Variants of a minibinder against a PadR family regulator

The target is a PadR family transcriptional regulator from Micromonosporaceae.

Target sequence: MVLDDVLLALLGGRDSSAWELRQRHDEIFGSARRMDIVRVMAAVTRLERSGFLRVDAAVPARMASGNRRTCSLTAAGRQRQRAWLCDLTPEVSIEDVYVRGMLAVEAADEATFDTFVRNGLAVTRARMLALGDDAAGAAAVTRAKAAFERETVRALAMWLHQLPDHRYPRSAAG

Starting binder sequence: MTERDVRDHTALAQREFRAAGVDLNSYPDIVGDGLQKFLDWARGFPPEVLNTPENLRDARRVARFFAREILKATAAAQ

Predicted starting complex, target first:
Amino acid sequence: MVLDDVLLALLGGRDSSAWELRQRHDEIFGSARRMDIVRVMAAVTRLERSGFLRVDAAVPARMASGNRRTCSLTAAGRQRQRAWLCDLTPEVSIEDVYVRGMLAVEAADEATFDTFVRNGLAVTRARMLALGDDAAGAAAVTRAKAAFERETVRALAMWLHQLPDHRYPRSAAG
Amino acid sequence: MTERDVRDHTALAQREFRAAGVDLNSYPDIVGDGLQKFLDWARGFPPEVLNTPENLRDARRVARFFAREILKATAAAQ
Repeated sequence: MVLDDVLLALLGGRDSSAWELRQRHDEIFGSARRMDIVRVMAAVTRLERSGFLRVDAAVPARMASGNRRTCSLTAAGRQRQRAWLCDLTPEVSIEDVYVRGMLAVEAADEATFDTFVRNGLAVTRARMLALGDDAAGAAAVTRAKAAFERETVRALAMWLHQLPDHRYPRSAAG
Repeated sequence: MTERDVRDHTALAQREFRAAGVDLNSYPDIVGDGLQKFLDWARGFPPEVLNTPENLRDARRVARFFAREILKATAAAQ
């Protein structure tokens, strides 16, 4: 499910084969374990069946155009991609905001990127308010957890403020 | 993909289909569609990757995925 939206987000930036999608995913989110190619193929098959992507958009159905088959977004796929990147509620985890932020930098159009940053910052403000002041009388573990989350949310907010500069760096004079 | 690569990957997929329990002759349109989708996937690789041992291992796993899709489609057609 989350993989489906990650793949649609990547395709928003450029068409890709299933091999390229796995490579792009791992380059952005990489770990010691590579994404399972069967999971990628299952997601591509599911998304094609549901009408969110096409395979070989640049190649006639009965023949390849000489290189390799690529996946591309349909209109419905692009709509889903834009909506998913911006659908940030307070329940979305900090990691999920980071995942969507990396994809928004890589592959969102300008309006979608700007909306993502705005919504992400709103989520960080809401979570800071929900954490409130330090609770007198709370257990030490509870206080430590709140302090850790508070710092994590602050870091996320700072990162979100910096994303436009990373996405749209000013040209350096030659 | 060369013509030889297409033949080799077709043979790989048919072997995996049989091993998964696909009767290659019972529903030729369904089996043919699954094979075509597998070959479409294989065409997505850079030439220098296509025949590496790692990629051929992945190809067998992807062929098995399409074998399961074929089995679901043939069960629905009964």

The structures and binding effects described here all come from prediction, and none has been measured.

Design 1. D40E and F65I are made in the starting binder, the first working design. Its Asp40 rests against target Arg69, near the like-charged Asp56, and its Phe65 covers target Val38, Met41, Ala42 and Thr45. Computed binding goes down, and no reliable binding mode emerges. Isoleucine may cover this helical patch less well than a flat ring, while glutamate keeps the negative charge.

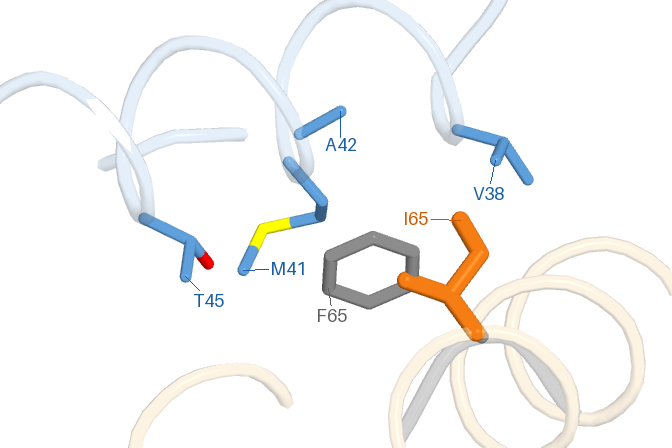
F65I overlaid on the earlier pose, with the old side chain gray, the new one orange, and target Val38, Met41, Ala42 and Thr45 blue. In every panel, a dashed line is a polar contact in that particular model; the text counts only contacts that most of the models share.

Design 2. D40N and F65V alter the same two positions, and G44L replaces a glycine whose backbone hydrogen-bonds to target Ser17. The set is predicted to be deleterious. The binder's placement is uncertain, but valine may be too small for the Phe65 patch, or leucine may crowd the approach to Ser17.

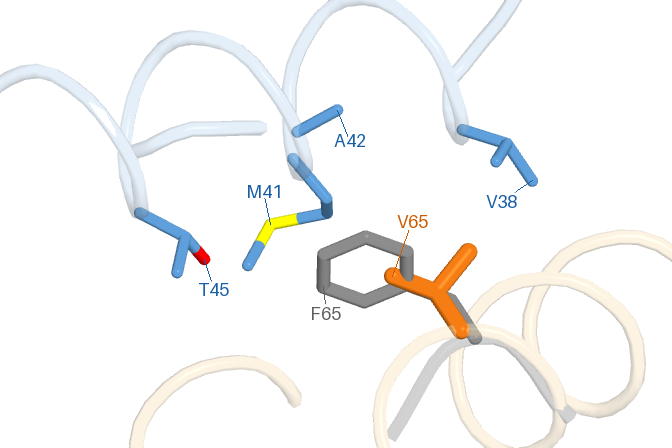
F65V overlaid on the earlier pose, beside target Val38, Met41, Ala42 and Thr45.

Design 3. P46T changes a loop proline lying against target Trp19, and E54R reverses a charge paired with target Arg34. This design comes out behind in the prediction, with no dependable complex. Threonine could loosen the loop, and the new arginine could repel Arg34.

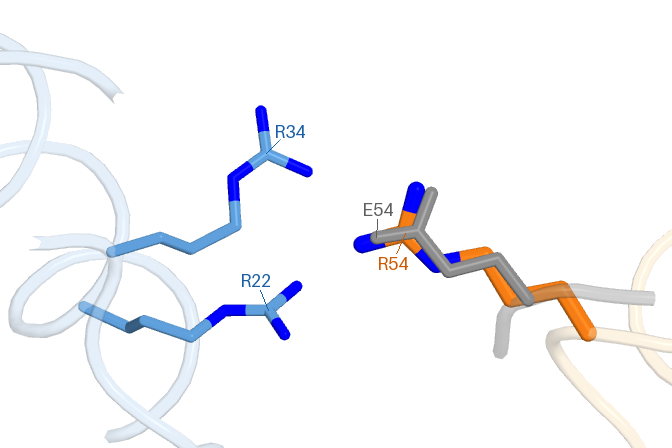
E54R with target Arg22 and Arg34.

Design 4. E54L and E69D change two glutamates in the binder's third helix, which form salt bridges with target Arg34 and Arg49, respectively. Computed binding goes down. The new contacts cannot be assigned, though leucine has no charge to offer and the shorter aspartate may struggle to reach Arg49.

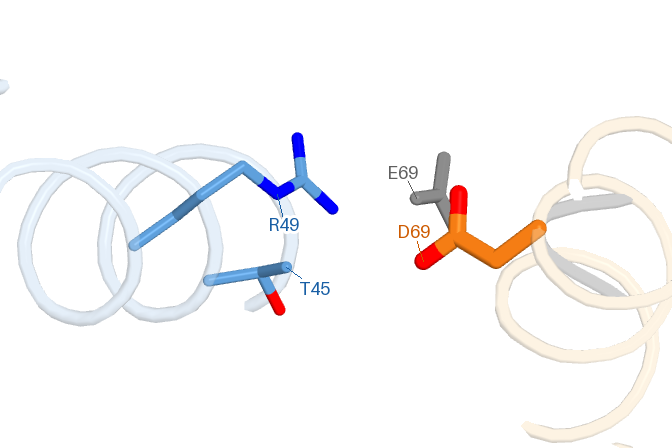
E69D overlaid on the earlier pose, near target Thr45 and Arg49.

Design 5. F45Y adds a hydroxyl to a loop ring touching target Trp19, while D58L replaces an aspartate that pairs with target Arg22 and touches Ile37. The pair is predicted to be deleterious and leaves the binding mode unresolved. Losing the charge partner of Arg22 is a plausible cause, although the tyrosine may contribute.

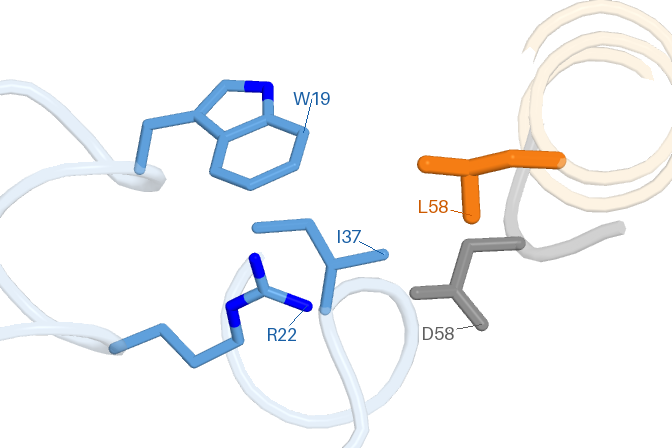
D58L with target Trp19, Arg22 and Ile37.

Design 6. D40Q removes the charge near target Asp56 and Arg69, and F65Y adds a hydroxyl to the ring over the target's Val38 to Thr45 patch. The prediction puts this design behind, without a trustworthy pose. Burying a hydroxyl on this largely nonpolar surface may be costly.

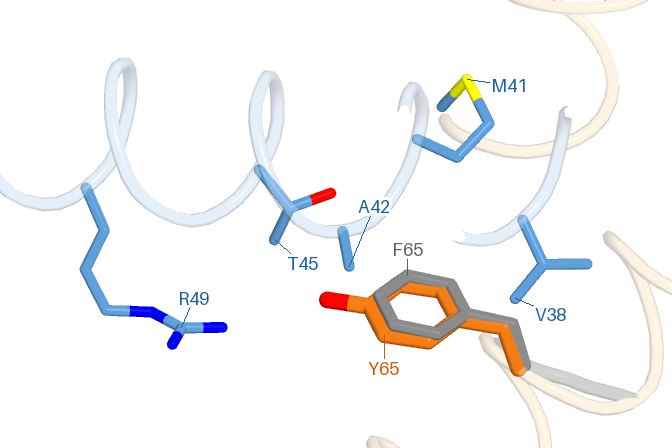
F65Y overlaid on the earlier pose, with target Val38, Met41, Ala42, Thr45 and Arg49.

Design 7. F45H and P46E replace two loop residues that lie on target Trp19, and F65Y again alters the ring over target Met41 and its neighbours. Computed binding goes down, so the starting binder remains the working design. No clear complex forms in the model; a more polar loop probably suits the tryptophan poorly, but tyrosine could also be responsible.

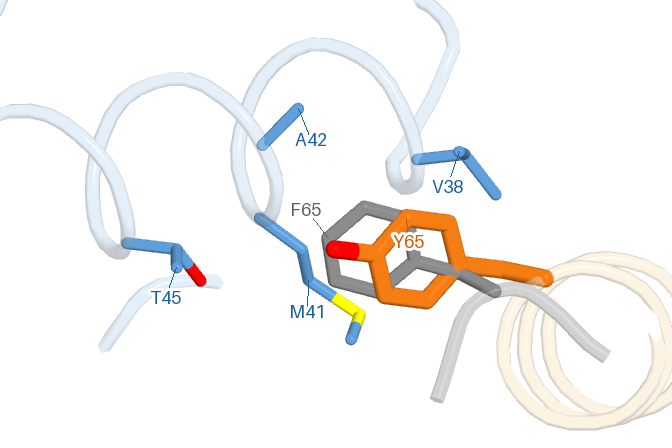
F65Y with target Val38, Met41, Ala42 and Thr45.

Design 8. W41Y and R43A both fall in the binder's second helix, where Trp41 contacts target Ile37 and Met41, and Arg43 only grazes target Arg68 and Arg69. Computed binding goes up sharply, and this becomes the working design. Tyr41 keeps both nonpolar contacts, while Ala43 settles against Arg69 and makes a backbone-to-backbone hydrogen bond with it. The salt bridge from binder Glu54 to target Arg34 disappears, so it seems dispensable. Removing a long, positive side chain beside two arginines may allow a closer approach, though the gain cannot be assigned to either mutation alone.

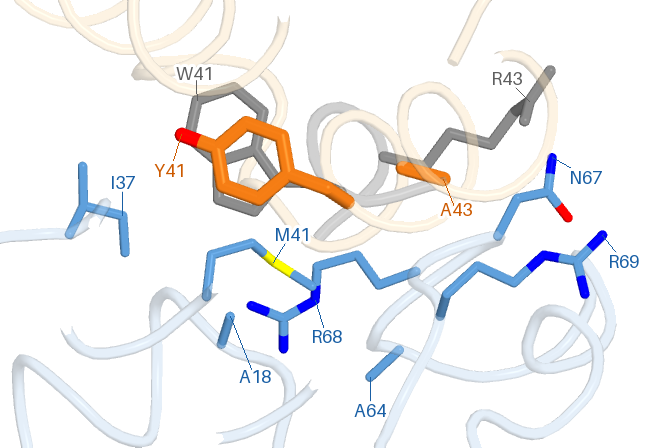
W41Y and R43A with nearby target residues, including Ile37, Met41, Arg68 and Arg69.

Design 9. M1T changes the binder's first residue, which has no lasting contact with the target, and Y41L replaces the ring on target Ile37 and Met41. The result is predicted to be strongly deleterious. Thr1 stays uninvolved, and Leu41 retains only Met41. Binder Phe65 also loses target Thr45, while binder Asp58 gains contact with target Trp19 and a salt bridge to Arg34. Leucine is the likelier cause, since it appears unable to span the surface that an aromatic ring covers.

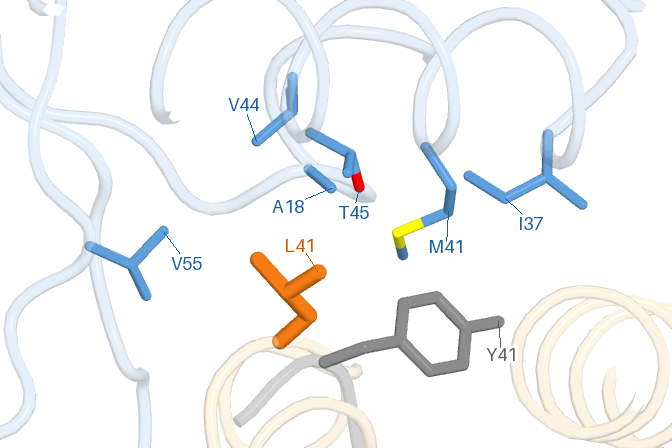
Y41L among target residues including Ile37, Met41 and Thr45.

Design 10. Y41V puts a small, branched residue in place of the tyrosine on target Ile37 and Met41, and P46Y replaces the proline on target Trp19. This design comes out far behind in the prediction. Its contacts are uncertain, but valine probably leaves a gap, and losing proline may reshape the loop.

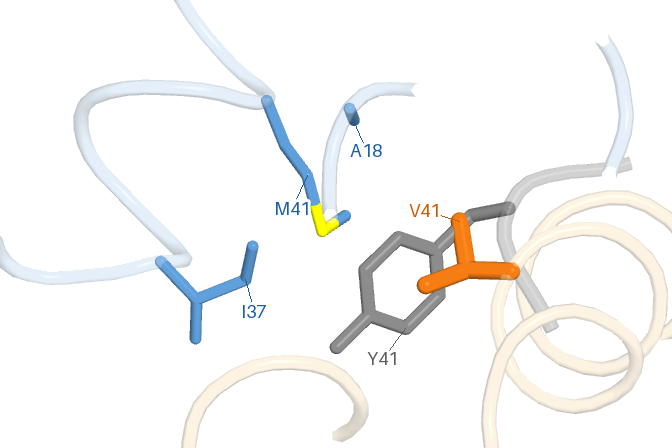
Y41V with target Ala18, Ile37 and Met41.

Design 11. D58S and E69L replace the binder's salt-bridge partners for target Arg22 and Arg49; Asp58 also touches target Ile37. Computed binding goes down steeply, and the model finds no convincing placement. Neither new residue can balance an arginine's charge, which suggests that at least one of these bridges matters.

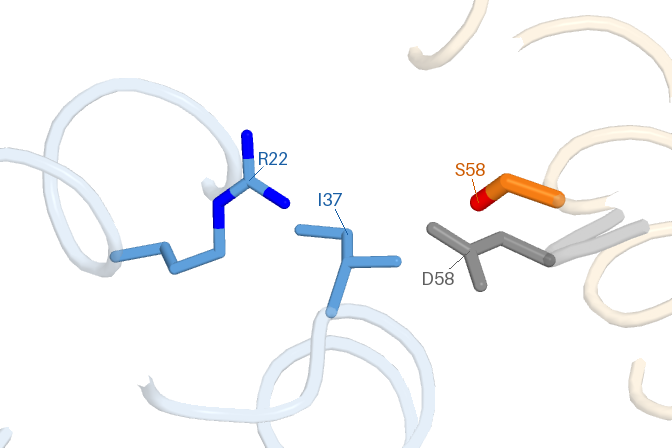
D58S with target Arg22 and Ile37.

Design 12. D40N, A43N and F45L are made together. In the working design, Asp40 touches target Val55 and forms a salt bridge with target Arg69, Ala43 lies against Arg69 and bonds to its backbone, and Phe45 rests on target Trp19. The combination is predicted to be strongly beneficial and becomes the working design. Asn40 keeps only Val55, Asn43 touches Arg69 without the backbone bond, and Leu45 stays on Trp19. These contacts do not explain the gain. Removing a negative charge near target Asp56 may help, or leucine may fit Trp19 better. D40N also appears in design 2, so it does not guarantee improvement.

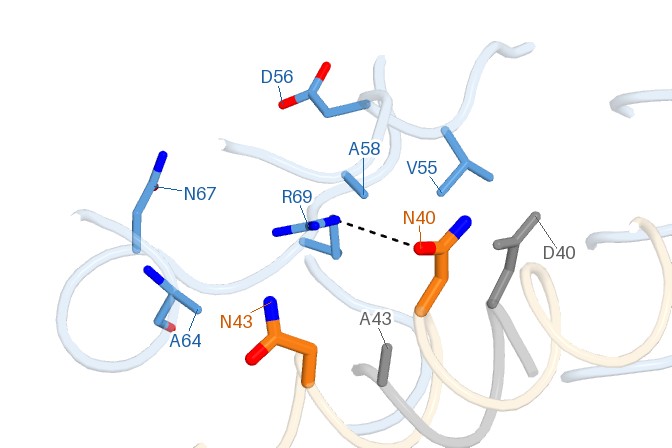
D40N and A43N with target residues including Val55, Asp56 and Arg69.

Design 13. R61I replaces an arginine that pairs with target Asp36 and leans on Val38, and F65L replaces the ring over target Val38, Met41, Ala42 and Thr45. The prediction places this design far behind. The binder adopts a different pose, with Ile61 on target His161 and Leu65 on target Asp114, Val117 and Pro164. Losing the charge pair and the ring together probably leaves too little to favor the original site.

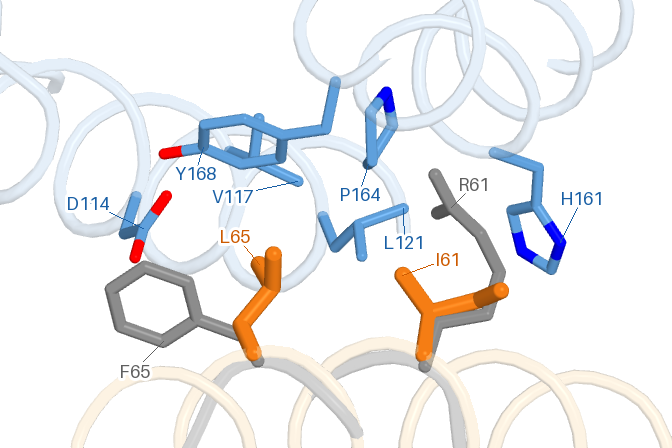
F65L and R61I with the old binder overlaid on the new pose, near target Asp114, Val117, His161 and Pro164.

Design 14. V62Y enlarges a valine nestled against target Ile37 and Met41, and E69K reverses the charge paired with target Arg49. Computed binding goes down by a wide margin, with no well-defined complex. Tyrosine may be too bulky here, and lysine would be expected to repel Arg49.

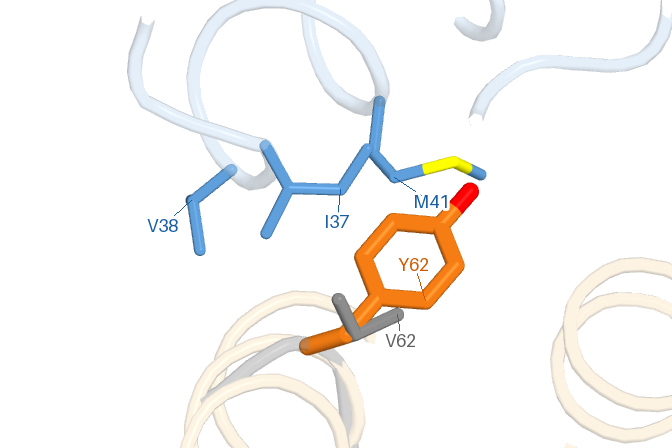
V62Y overlaid on the earlier pose, with target Ile37, Val38 and Met41.

Design 15. R61T shortens the residue that meets target Asp36 and Val38, and F65D substitutes an acid for the ring on the target's Val38 to Thr45 patch. The pair is predicted to be strongly deleterious. The pose is unresolved, but threonine cannot keep the salt bridge, and burying aspartate against nonpolar residues is likely to be costly.

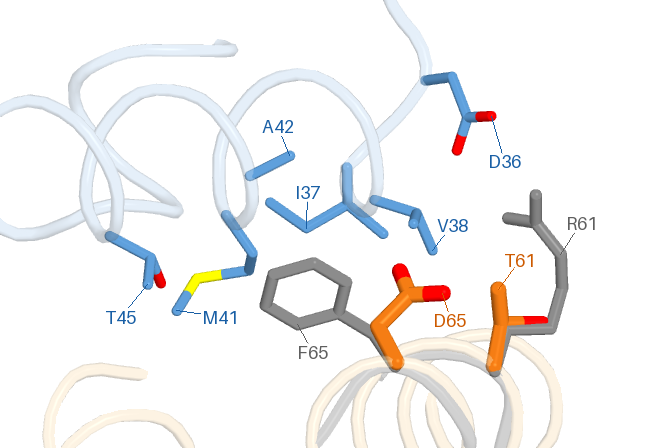
F65D and R61T overlaid on the earlier pose, with target Asp36, Ile37, Val38, Met41, Ala42 and Thr45.

Design 12 is the best overall and comes out far ahead of the start in the prediction, with a confidently modelled interface. It carries D40N, W41Y, R43N and F45L.

Final binder sequence: MTERDVRDHTALAQREFRAAGVDLNSYPDIVGDGLQKFLNYANGLPPEVLNTPENLRDARRVARFFAREILKATAAAQ

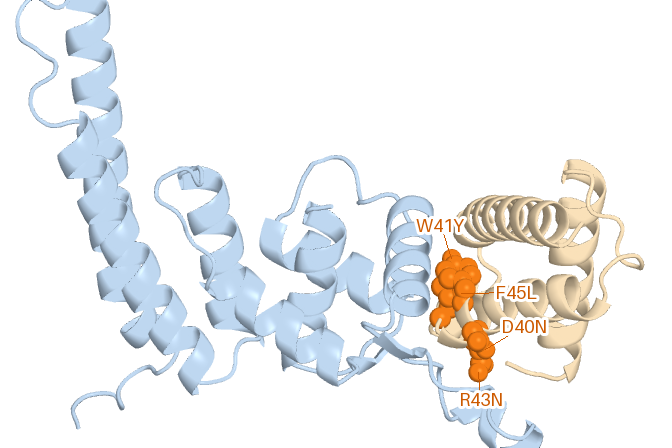
The final complex, with the target pale blue, the binder pale orange and the side chains that differ from the start as orange spheres.

Against this target, the predictions favor nonpolar cover for the helix bearing Ile37, Val38 and Met41, supplied by binder Tyr41, Val62, Phe65 and Phe66. They favor an aromatic ring at 41, a compact residue at 62 and phenylalanine at 65. Target Trp19 is best served by a nonpolar binder loop of Leu45, Pro46 and Val49, with the adjacent Gly44 backbone bonding to target Ser17. Near target Val55 and Arg69, the best design has neutral asparagines at binder positions 40 and 43.

Around this core, the predictions favor complementary charges: binder Asp58 with target Arg22, Arg61 with target Asp36, and Glu69 with target Arg49. They disfavor removing or reversing those charges, shrinking position 41 to an aliphatic residue, and replacing Pro46 or Phe65. Every variant combines mutations, so each single-position preference remains an inference.